An arginine, with its long arm and flat, positively charged tip, sits on a strand of this site, near acidic side chains and a patch of aromatic ones. The target is the (S)-ureidoglycine aminohydrolase cupin domain-containing protein from Micrococcaceae, and the binder is an antibody Fv.

Target sequence: MNTSTAPDPAPVRHRQRRTINTARIVLEHDPVPPGHVPGEPSSAAKRLGEIFGVEIGLWEMSQGAMSDVEAEELFVVLSGSATVQVHATNGFEAAELRLMPGTVCHLSEGMHTTWTLHEPLRKMYLVSAD

Starting Fv: VH: EVQLVQSGAEVKKPGSSVKVSCKASGYNLRSKSISWVRQAPGQGLEWMGEIKPKFRLKYYAQKFQGRVTITADESTSTAYMELSSLRSEDTAVYYCARAASVSGAMLYWGQGTLVTVSS VL: NFMLTQPHSVSESPGKTVTISCTRSSGSIGDNSVQWYQQRPGSAPTTVIYRDSNRPSGVPDRFSGSIDSSSNSASLTISGLKTEDEADYYCQSVDDDTWVVVFGGGTKLTVL

Structure prediction before any mutation:
Amino acid sequence: MNTSTAPDPAPVRHRQRRTINTARIVLEHDPVPPGHVPGEPSSAAKRLGEIFGVEIGLWEMSQGAMSDVEAEELFVVLSGSATVQVHATNGFEAAELRLMPGTVCHLSEGMHTTWTLHEPLRKMYLVSAD
Amino acid sequence: EVQLVQSGAEVKKPGSSVKVSCKASGYNLRSKSISWVRQAPGQGLEWMGEIKPKFRLKYYAQKFQGRVTITADESTSTAYMELSSLRSEDTAVYYCARAASVSGAMLYWGQGTLVTVSS
Amino acid sequence: NFMLTQPHSVSESPGKTVTISCTRSSGSIGDNSVQWYQQRPGSAPTTVIYRDSNRPSGVPDRFSGSIDSSSNSASLTISGLKTEDEADYYCQSVDDDTWVVVFGGGTKLTVL
């Protein structure tokens, strides 16, 4: 039995900013990969931080559409609106998800989706940090 | 089991480009960072950059900014590193590694790809 | 960005204990996690310590990591030294303000 398993206290870090105003963050976009829909949408992302093994960040996309195969993710919509069509494949039932500010959404690993952004959309994503 | 398998060794001339591949298996490439690290003969490890494919979140070491492009093809579960305008000092073994997105811990490494740049 | 400084080489006899240091040049060693990698000649690095003191599955408990705030350094300690431990060892951390991964210069461990 190991009776001395308590680690020394972690070093005290210097004070970091405790707040981030995401509304003031301006992101530099890249084109979304071509070949799926017209309109040539663009997207951007920025990692914000981590807690409890979860990475938190921002993602945004201009008006337009794209298709994707999803990884496990939770997100909250901060601005904009979209419709996400979940396709009946890979063990998932077809569904239409309507996104608007305040919507919290869970995407499961392997969902095939088509996103249609009715206006530019920004979301805060939560994904596994490891 | 997580595995990263890289493309084979290459011999290149100065001024050309090289594109090294890193095929991931055993996990979803989209949600995890892939980092690229090189090691010149007799030298230490040098970080080049990384990508988290789902969000196209990319970072490049300043030394390589403008010469390196890191990408991923999720349909083939493969990440790529392309280094352009090669010089003899770019001769190195190039590794891909799966990196934790906050700690930067690289728990899974590819086998390495030797790139030789000779005039 | 900060640098991580390691001794160029260390040596010790089988069965003994060796400690390899990793000193951070600016900012606090405790601000960001420290990893340790082992690399044998001709092989890819493998992780022996991550997040300061955790061992991946399969790494013997004679490998341990620690942080010393007073010297602004991390340490890798290998007890019960075996000839198979002879390798290069690298510490690594990140500067998460700019997201830059930083490696130490590496330490050659010789087991005499």

All structures and outcomes here are computed predictions, plausible but unverified by experiment. Numbering runs sequentially along each chain. Binder residues are marked heavy or light, and all others are the target's. Each candidate is built on and compared with the template, the best design so far.

If heavy p.Arg30Ile, p.Phe55Tyr and p.Ser101Tyr are introduced, binding is predicted to weaken. The mutations fall in CDR-H1, H2 and H3 respectively. Neither this candidate nor the starting Fv can be placed reliably on the target, so contacts offer no explanation.

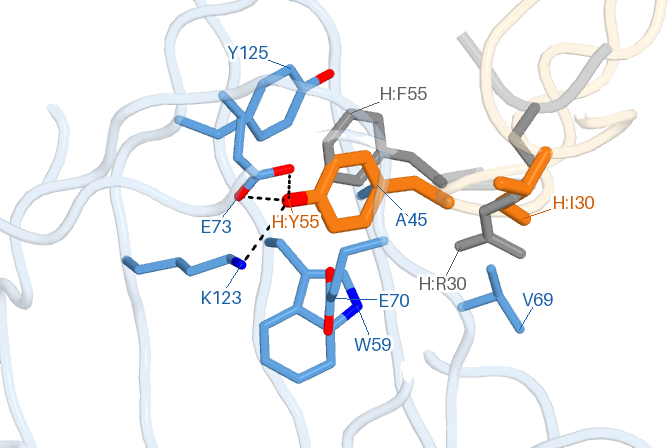
Heavy p.Phe55Tyr and p.Arg30Ile, old side chains gray and new ones orange, with target Trp59, Val69, Glu73 and Tyr125 in blue. Only one of the repeated predictions is pictured each time, with dashes for its possible hydrogen bonds; some don't hold up in repeat predictions, and the text doesn't count them.

With heavy p.Asn28Leu, p.Lys52Phe and p.Ser101Gly applied, predicted binding is greatly enhanced, and a well-defined pose appears. Heavy Leu28 rests against Ala71 and Glu109, heavy Phe52 covers Glu55 and Val127, and heavy Gly101 grazes Arg47 and Glu55. Added nonpolar surface and more room beside Arg47 may both help, though their shares cannot be separated. This becomes the template.

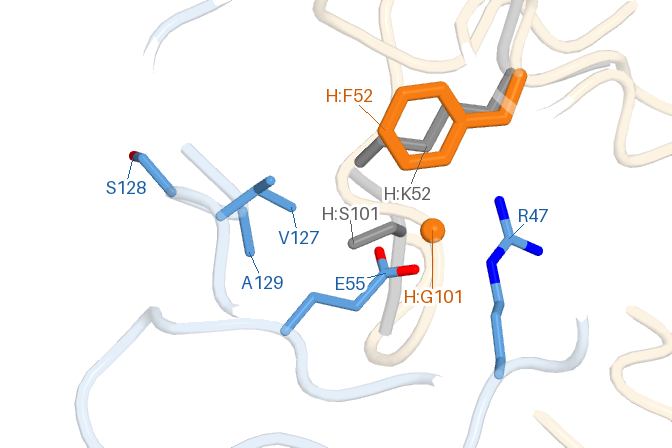
Heavy p.Lys52Phe and p.Ser101Gly with target Arg47, Glu55 and Val127.

For the binder carrying light p.Gly30Trp, p.Arg51Asn and p.Trp99Leu, modelled association is disfavored relative to the template. Light Trp30 reaches Pro11, but light Arg51's salt bridges from CDR-L2 to Glu50 and Asp130 are gone. In CDR-L3, light Leu99 keeps Arg47 and loses Leu48, while heavy Tyr59 stops leaning on Arg47. The new loop contact apparently cannot repay these losses.

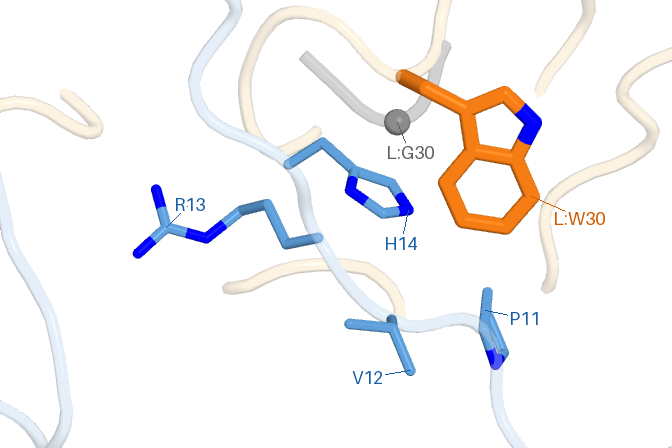
Light p.Gly30Trp with target Pro11, Arg13 and His14.

Given heavy p.Arg30Asn and p.Ser103Asn plus light p.Asp31Asn, the candidate is expected to surpass the template. Heavy Asn30 replaces a salt bridge to Asp68 with a hydrogen bond and keeps the bond to Val69's backbone. Light Asn31 settles against His14, which the aspartate only brushed, while heavy Asn103 loses a backbone hydrogen bond to Glu50. New packing of heavy Leu28 on Val69 and heavy Lys54 on Glu70 may tip the balance. All three mutations carry forward.

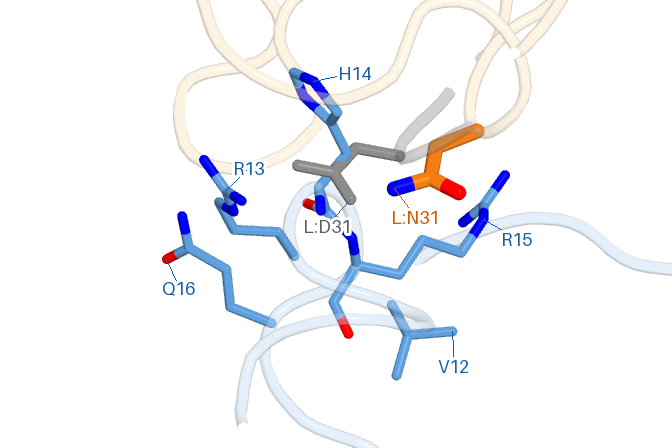
Light p.Asp31Asn with target Arg13, His14 and Arg15.

For this binder, combining heavy p.Ala100Asn and p.Gly101Asp with light p.Gly27Asn is predicted to hinder binding. Heavy Asn100 gains a hydrogen bond to Asp130, but heavy Asp101 puts a negative charge near Glu50, and heavy Val102 loses Gly49. Repulsion is a plausible cause. Light position 27 makes no lasting contact either way.

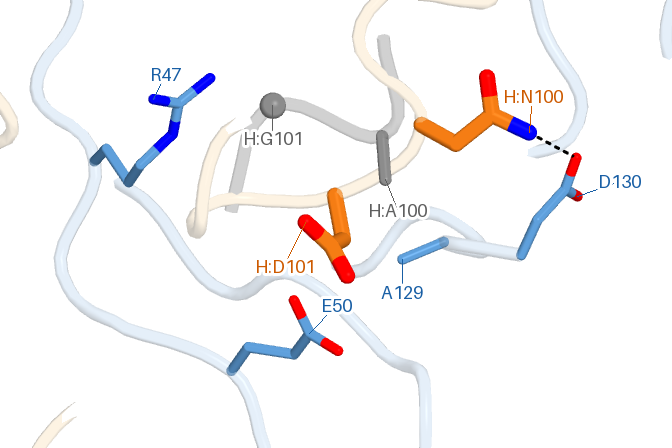
Heavy p.Gly101Asp and p.Ala100Asn with target Arg47, Glu50 and Asp130.

If heavy p.Phe55Trp, p.Tyr59His and p.Ala100Trp go in, binding is predicted to weaken sharply. Heavy Phe55 lies against Trp59, Glu73, Tyr125 and Val127; the larger indole trades Val127 for Ala45 and Lys123. Heavy His59 loses the tyrosine's packing on Arg47 and its hydrogen bond to that residue's backbone. Heavy Trp100 adds contacts with Ala129 and Asp130, seemingly too little to compensate.

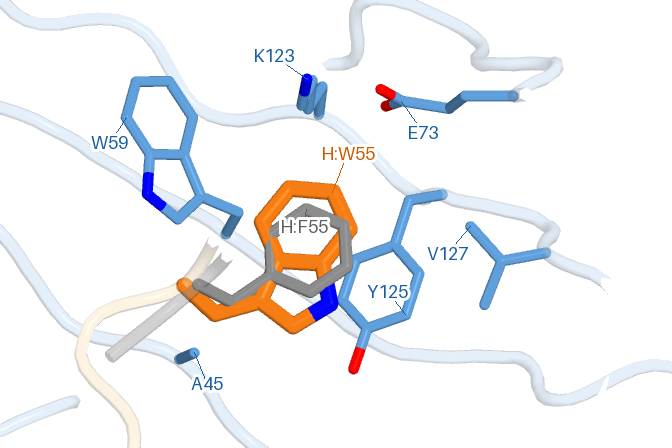
Heavy p.Phe55Trp with target Trp59, Glu73, Lys123 and Tyr125.

With heavy p.Leu28Trp and light p.Ile29Gln and p.Asn32Trp applied, computed binding is reduced. Heavy Trp28 keeps Val69 and exchanges Glu109 for Glu70, while heavy Asn30 loses its hydrogen bonds to Asp68 and Val69, perhaps because the bulky ring displaces CDR-H1. The light mutations alter only glancing contacts around His14.

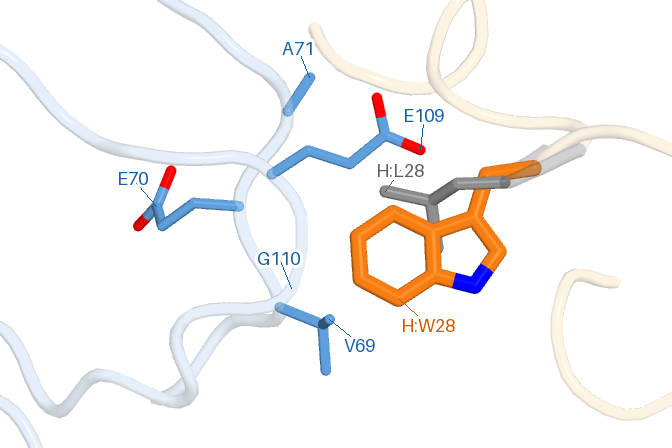
Heavy p.Leu28Trp with target Val69, Glu70 and Glu109.

For the binder carrying heavy p.Phe52Tyr and light p.Trp99Ile, predicted association is less favorable than the template's. Heavy Tyr52 retains Val127 but loses Glu55. Light Trp99 spans Arg47, Leu48 and Gly49 and hydrogen-bonds to the Arg47 backbone; isoleucine, smaller and without a side-chain donor, merely skims Arg47.

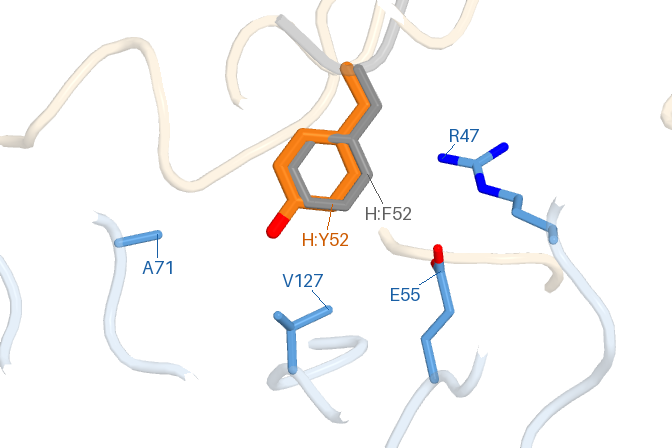
Heavy p.Phe52Tyr with target Arg47, Glu55 and Val127.

Given heavy p.Ser33Ile and p.Asn103Ser, the candidate is expected to bind better than the template. The contacts do not readily say why. Heavy Ile33 gives up a hydrogen bond to Arg47 for faint contact with Arg47 and Glu55, and the restored heavy Ser103 only brushes Glu50. Heavy Ser31 gains Ala71 as heavy Phe52 loses Glu55. This is the new template.

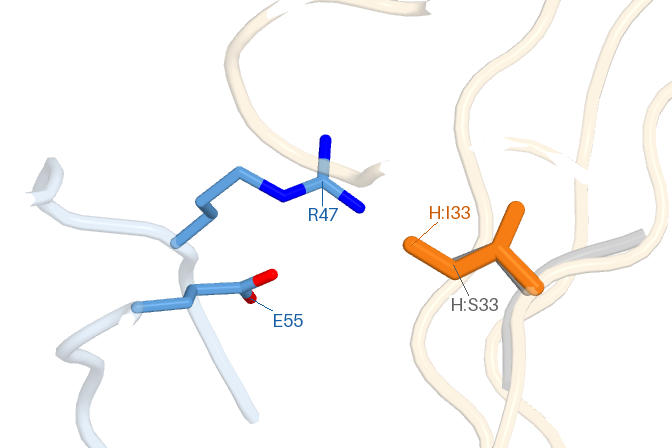
Heavy p.Ser33Ile with target Arg47 and Glu55.

For this binder, heavy p.Arg56Tyr with p.Val102Trp severely hinders modelled binding. Heavy position 56 moves from Val32 to Pro33. Heavy Trp102 keeps Gly49 and Glu50 but loses Arg47, while heavy Leu57 leaves Lys46 and light Trp99 leaves Leu48 and Gly49. The extra bulk may pry its neighbors off this strand.

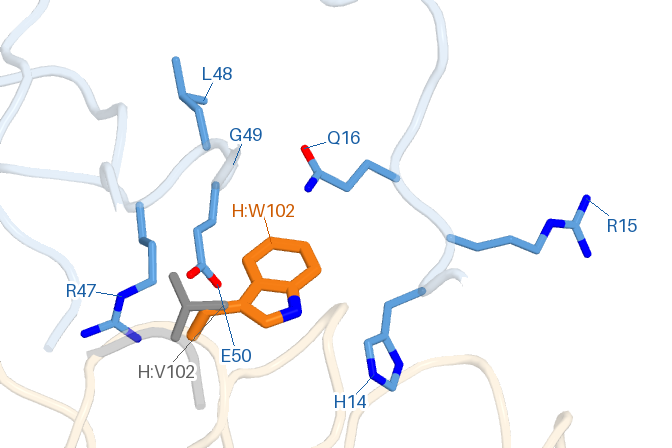
Heavy p.Val102Trp with target Arg47, Leu48, Gly49 and Glu50.

If heavy p.Asn30Asp, p.Phe55Thr and p.Gly101Leu are introduced, predicted binding drops steeply. No reliable pose remains, so the reasons are guesses from the template: heavy Asp30 would face Asp68, heavy Thr55 would underfill the aromatic patch, and heavy Leu101 could crowd Arg47, which the glycine backbone hydrogen-bonds.

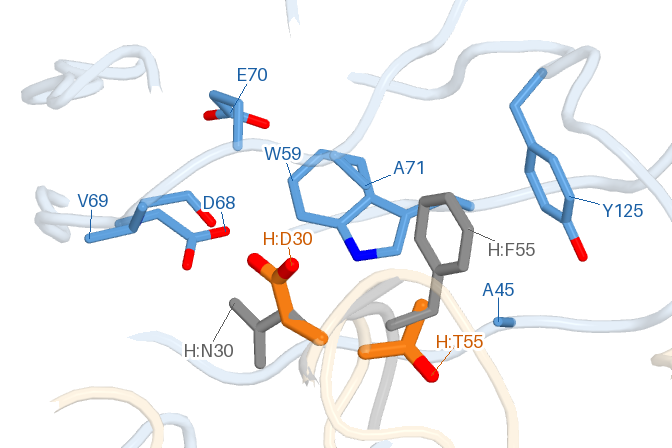
Heavy p.Phe55Thr and p.Asn30Asp with target Trp59, Asp68 and Tyr125.

With heavy p.Glu50Asp and light p.Ser33Leu and p.Asp97Leu applied, predicted binding is roughly maintained. The shorter heavy Asp50 loses the salt bridge to Arg47, and the links from heavy Gly101 to Arg47 and light Arg51 to Asp130 also go. Light Leu33 now lies against Arg13, possibly compensating, while light Leu97 only grazes Arg15 and Arg17. The template stays.

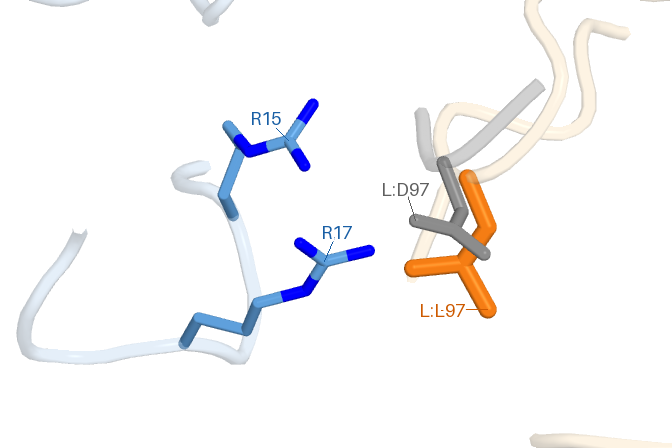
Light p.Asp97Leu with target Arg15 and Arg17.

For the binder carrying heavy p.Lys54Asp and p.Phe55Tyr, computed association is strongly disfavored. Heavy Lys54 forms salt bridges with Asp68 and Glu70, whereas aspartate sets a like charge beside both and Glu73. That reversal probably outweighs the hydrogen bonds heavy Tyr55 gains to Glu73 and Lys123, although the tyrosine also loses Val127 and may share the blame.

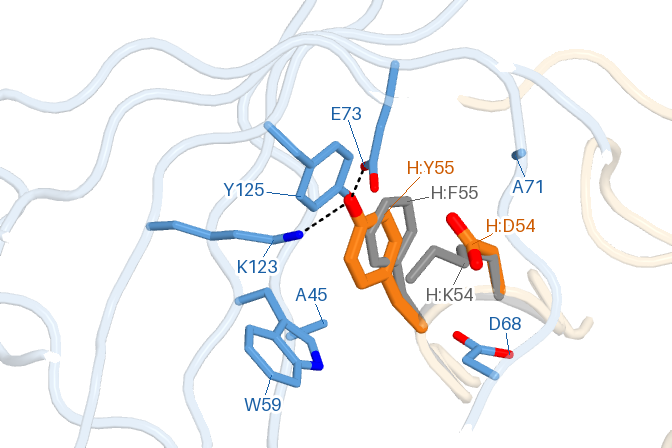
Heavy p.Phe55Tyr and p.Lys54Asp with target Asp68, Glu73 and Lys123.

Given heavy p.Leu28Val and p.Gly101Glu plus light p.Ser33Gln, the candidate is expected to fall far short of the template. Heavy Val28 loses Val69, and light Gln33 loses a faint contact with Arg13. Heavy Glu101 gains Glu55 and Ala129, but the pose shifts, and heavy Lys54 and heavy Val102 no longer rest on Glu70 and Arg47 respectively. Making room for glutamate may force that movement.

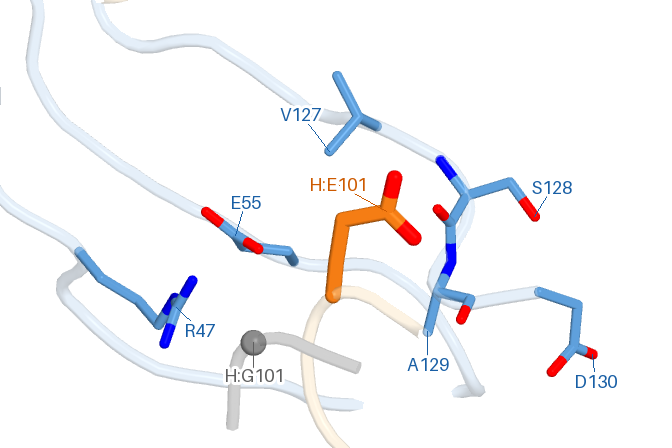
Heavy p.Gly101Glu with target Arg47, Glu55 and Ala129.

For this binder, light p.Arg51Tyr, p.Asp52Thr and p.Trp99Leu are predicted to hinder binding greatly. Neutral light Tyr51 cannot replace the salt bridges to Glu50 and Asp130, and light Leu99 hardly reaches the strand that tryptophan covers. Light position 52 has no stable contact before or after. Heavy Gly101 and heavy Val102 also lose their hold on Arg47, suggesting that the light chain helps position CDR-H3.

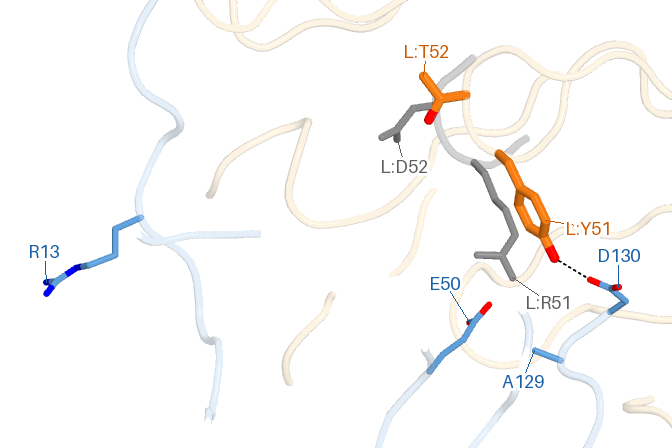
Light p.Arg51Tyr and p.Asp52Thr with target Glu50, Ala129 and Asp130.

If heavy p.Phe55Asn and p.Arg56Tyr are introduced with light p.Gly30Pro, binding is expected to weaken greatly. Heavy Asn55 keeps Trp59 and Tyr125 but loses Glu73 and Val127, so a small amide seems a poor substitute for the ring. Heavy Tyr56 adds Pro33 to Val32, and light Pro30 loses slight contacts with Arg13 and His14.

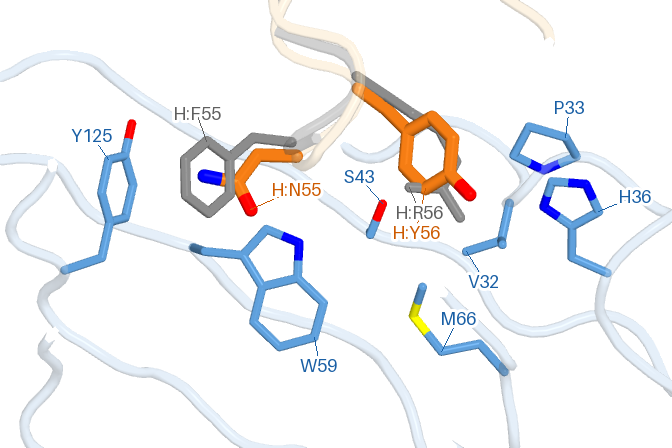
Heavy p.Phe55Asn and p.Arg56Tyr with target Val32, Pro33, Trp59 and Tyr125.

With heavy p.Gly101Glu and light p.Trp99Val applied, modelled binding is much reduced, and the Fv has no dependable placement. Both original residues hydrogen-bond to Arg47 in the template, so the pair plausibly loosens the grip of both chains at once.

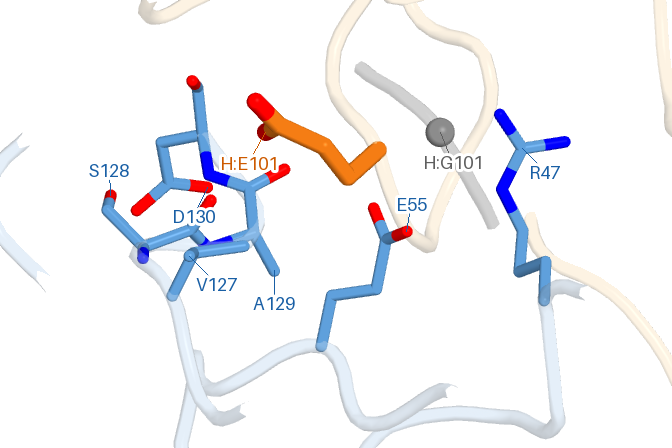
Heavy p.Gly101Glu, laid onto the template's pose, with target Arg47, Glu55 and Asp130.

The best design overall carries heavy p.Asn28Leu, p.Arg30Asn, p.Ser33Ile, p.Lys52Phe and p.Ser101Gly with light p.Asp31Asn. It has a confidently modelled interface and is predicted to bind far better than the starting Fv.

Its sequence: VH: EVQLVQSGAEVKKPGSSVKVSCKASGYLLNSKIISWVRQAPGQGLEWMGEIFPKFRLKYYAQKFQGRVTITADESTSTAYMELSSLRSEDTAVYYCARAAGVSGAMLYWGQGTLVTVSS VL: NFMLTQPHSVSESPGKTVTISCTRSSGSIGNNSVQWYQQRPGSAPTTVIYRDSNRPSGVPDRFSGSIDSSSNSASLTISGLKTEDEADYYCQSVDDDTWVVVFGGGTKLTVL

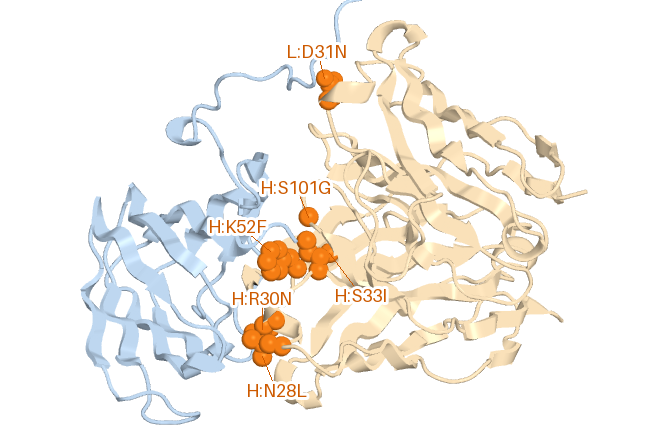
The final complex, target pale blue and binder pale orange, with side chains that differ from the start as orange spheres.

The predictions favor a binder that surrounds Arg47 and its strand, with aromatic hydrogen-bond donors at heavy Tyr59 and light Trp99, compact nonpolar side chains at heavy Leu57 and heavy Val102, and glycine at heavy 101. Heavy Glu50 adds a salt bridge whose loss is tolerated in one combination. Nearby, they favor plain phenyl rings, heavy Phe52 on Val127 and heavy Phe55 on the Trp59 and Tyr125 patch, with heavy Leu28 and a neutral heavy Asn30 along Val69. The acidic areas are best met by positive charge: heavy Lys54 for Asp68 and Glu70, and light Arg51 for Glu50 and Asp130.

Because the mutations come in groups, each preference is an inference. On that basis, the predictions argue against acids at heavy 30, 54 or 101, extra bulk at heavy 101 or 102, replacing heavy Phe55 or light Arg51, and shrinking light Trp99 to an aliphatic side chain.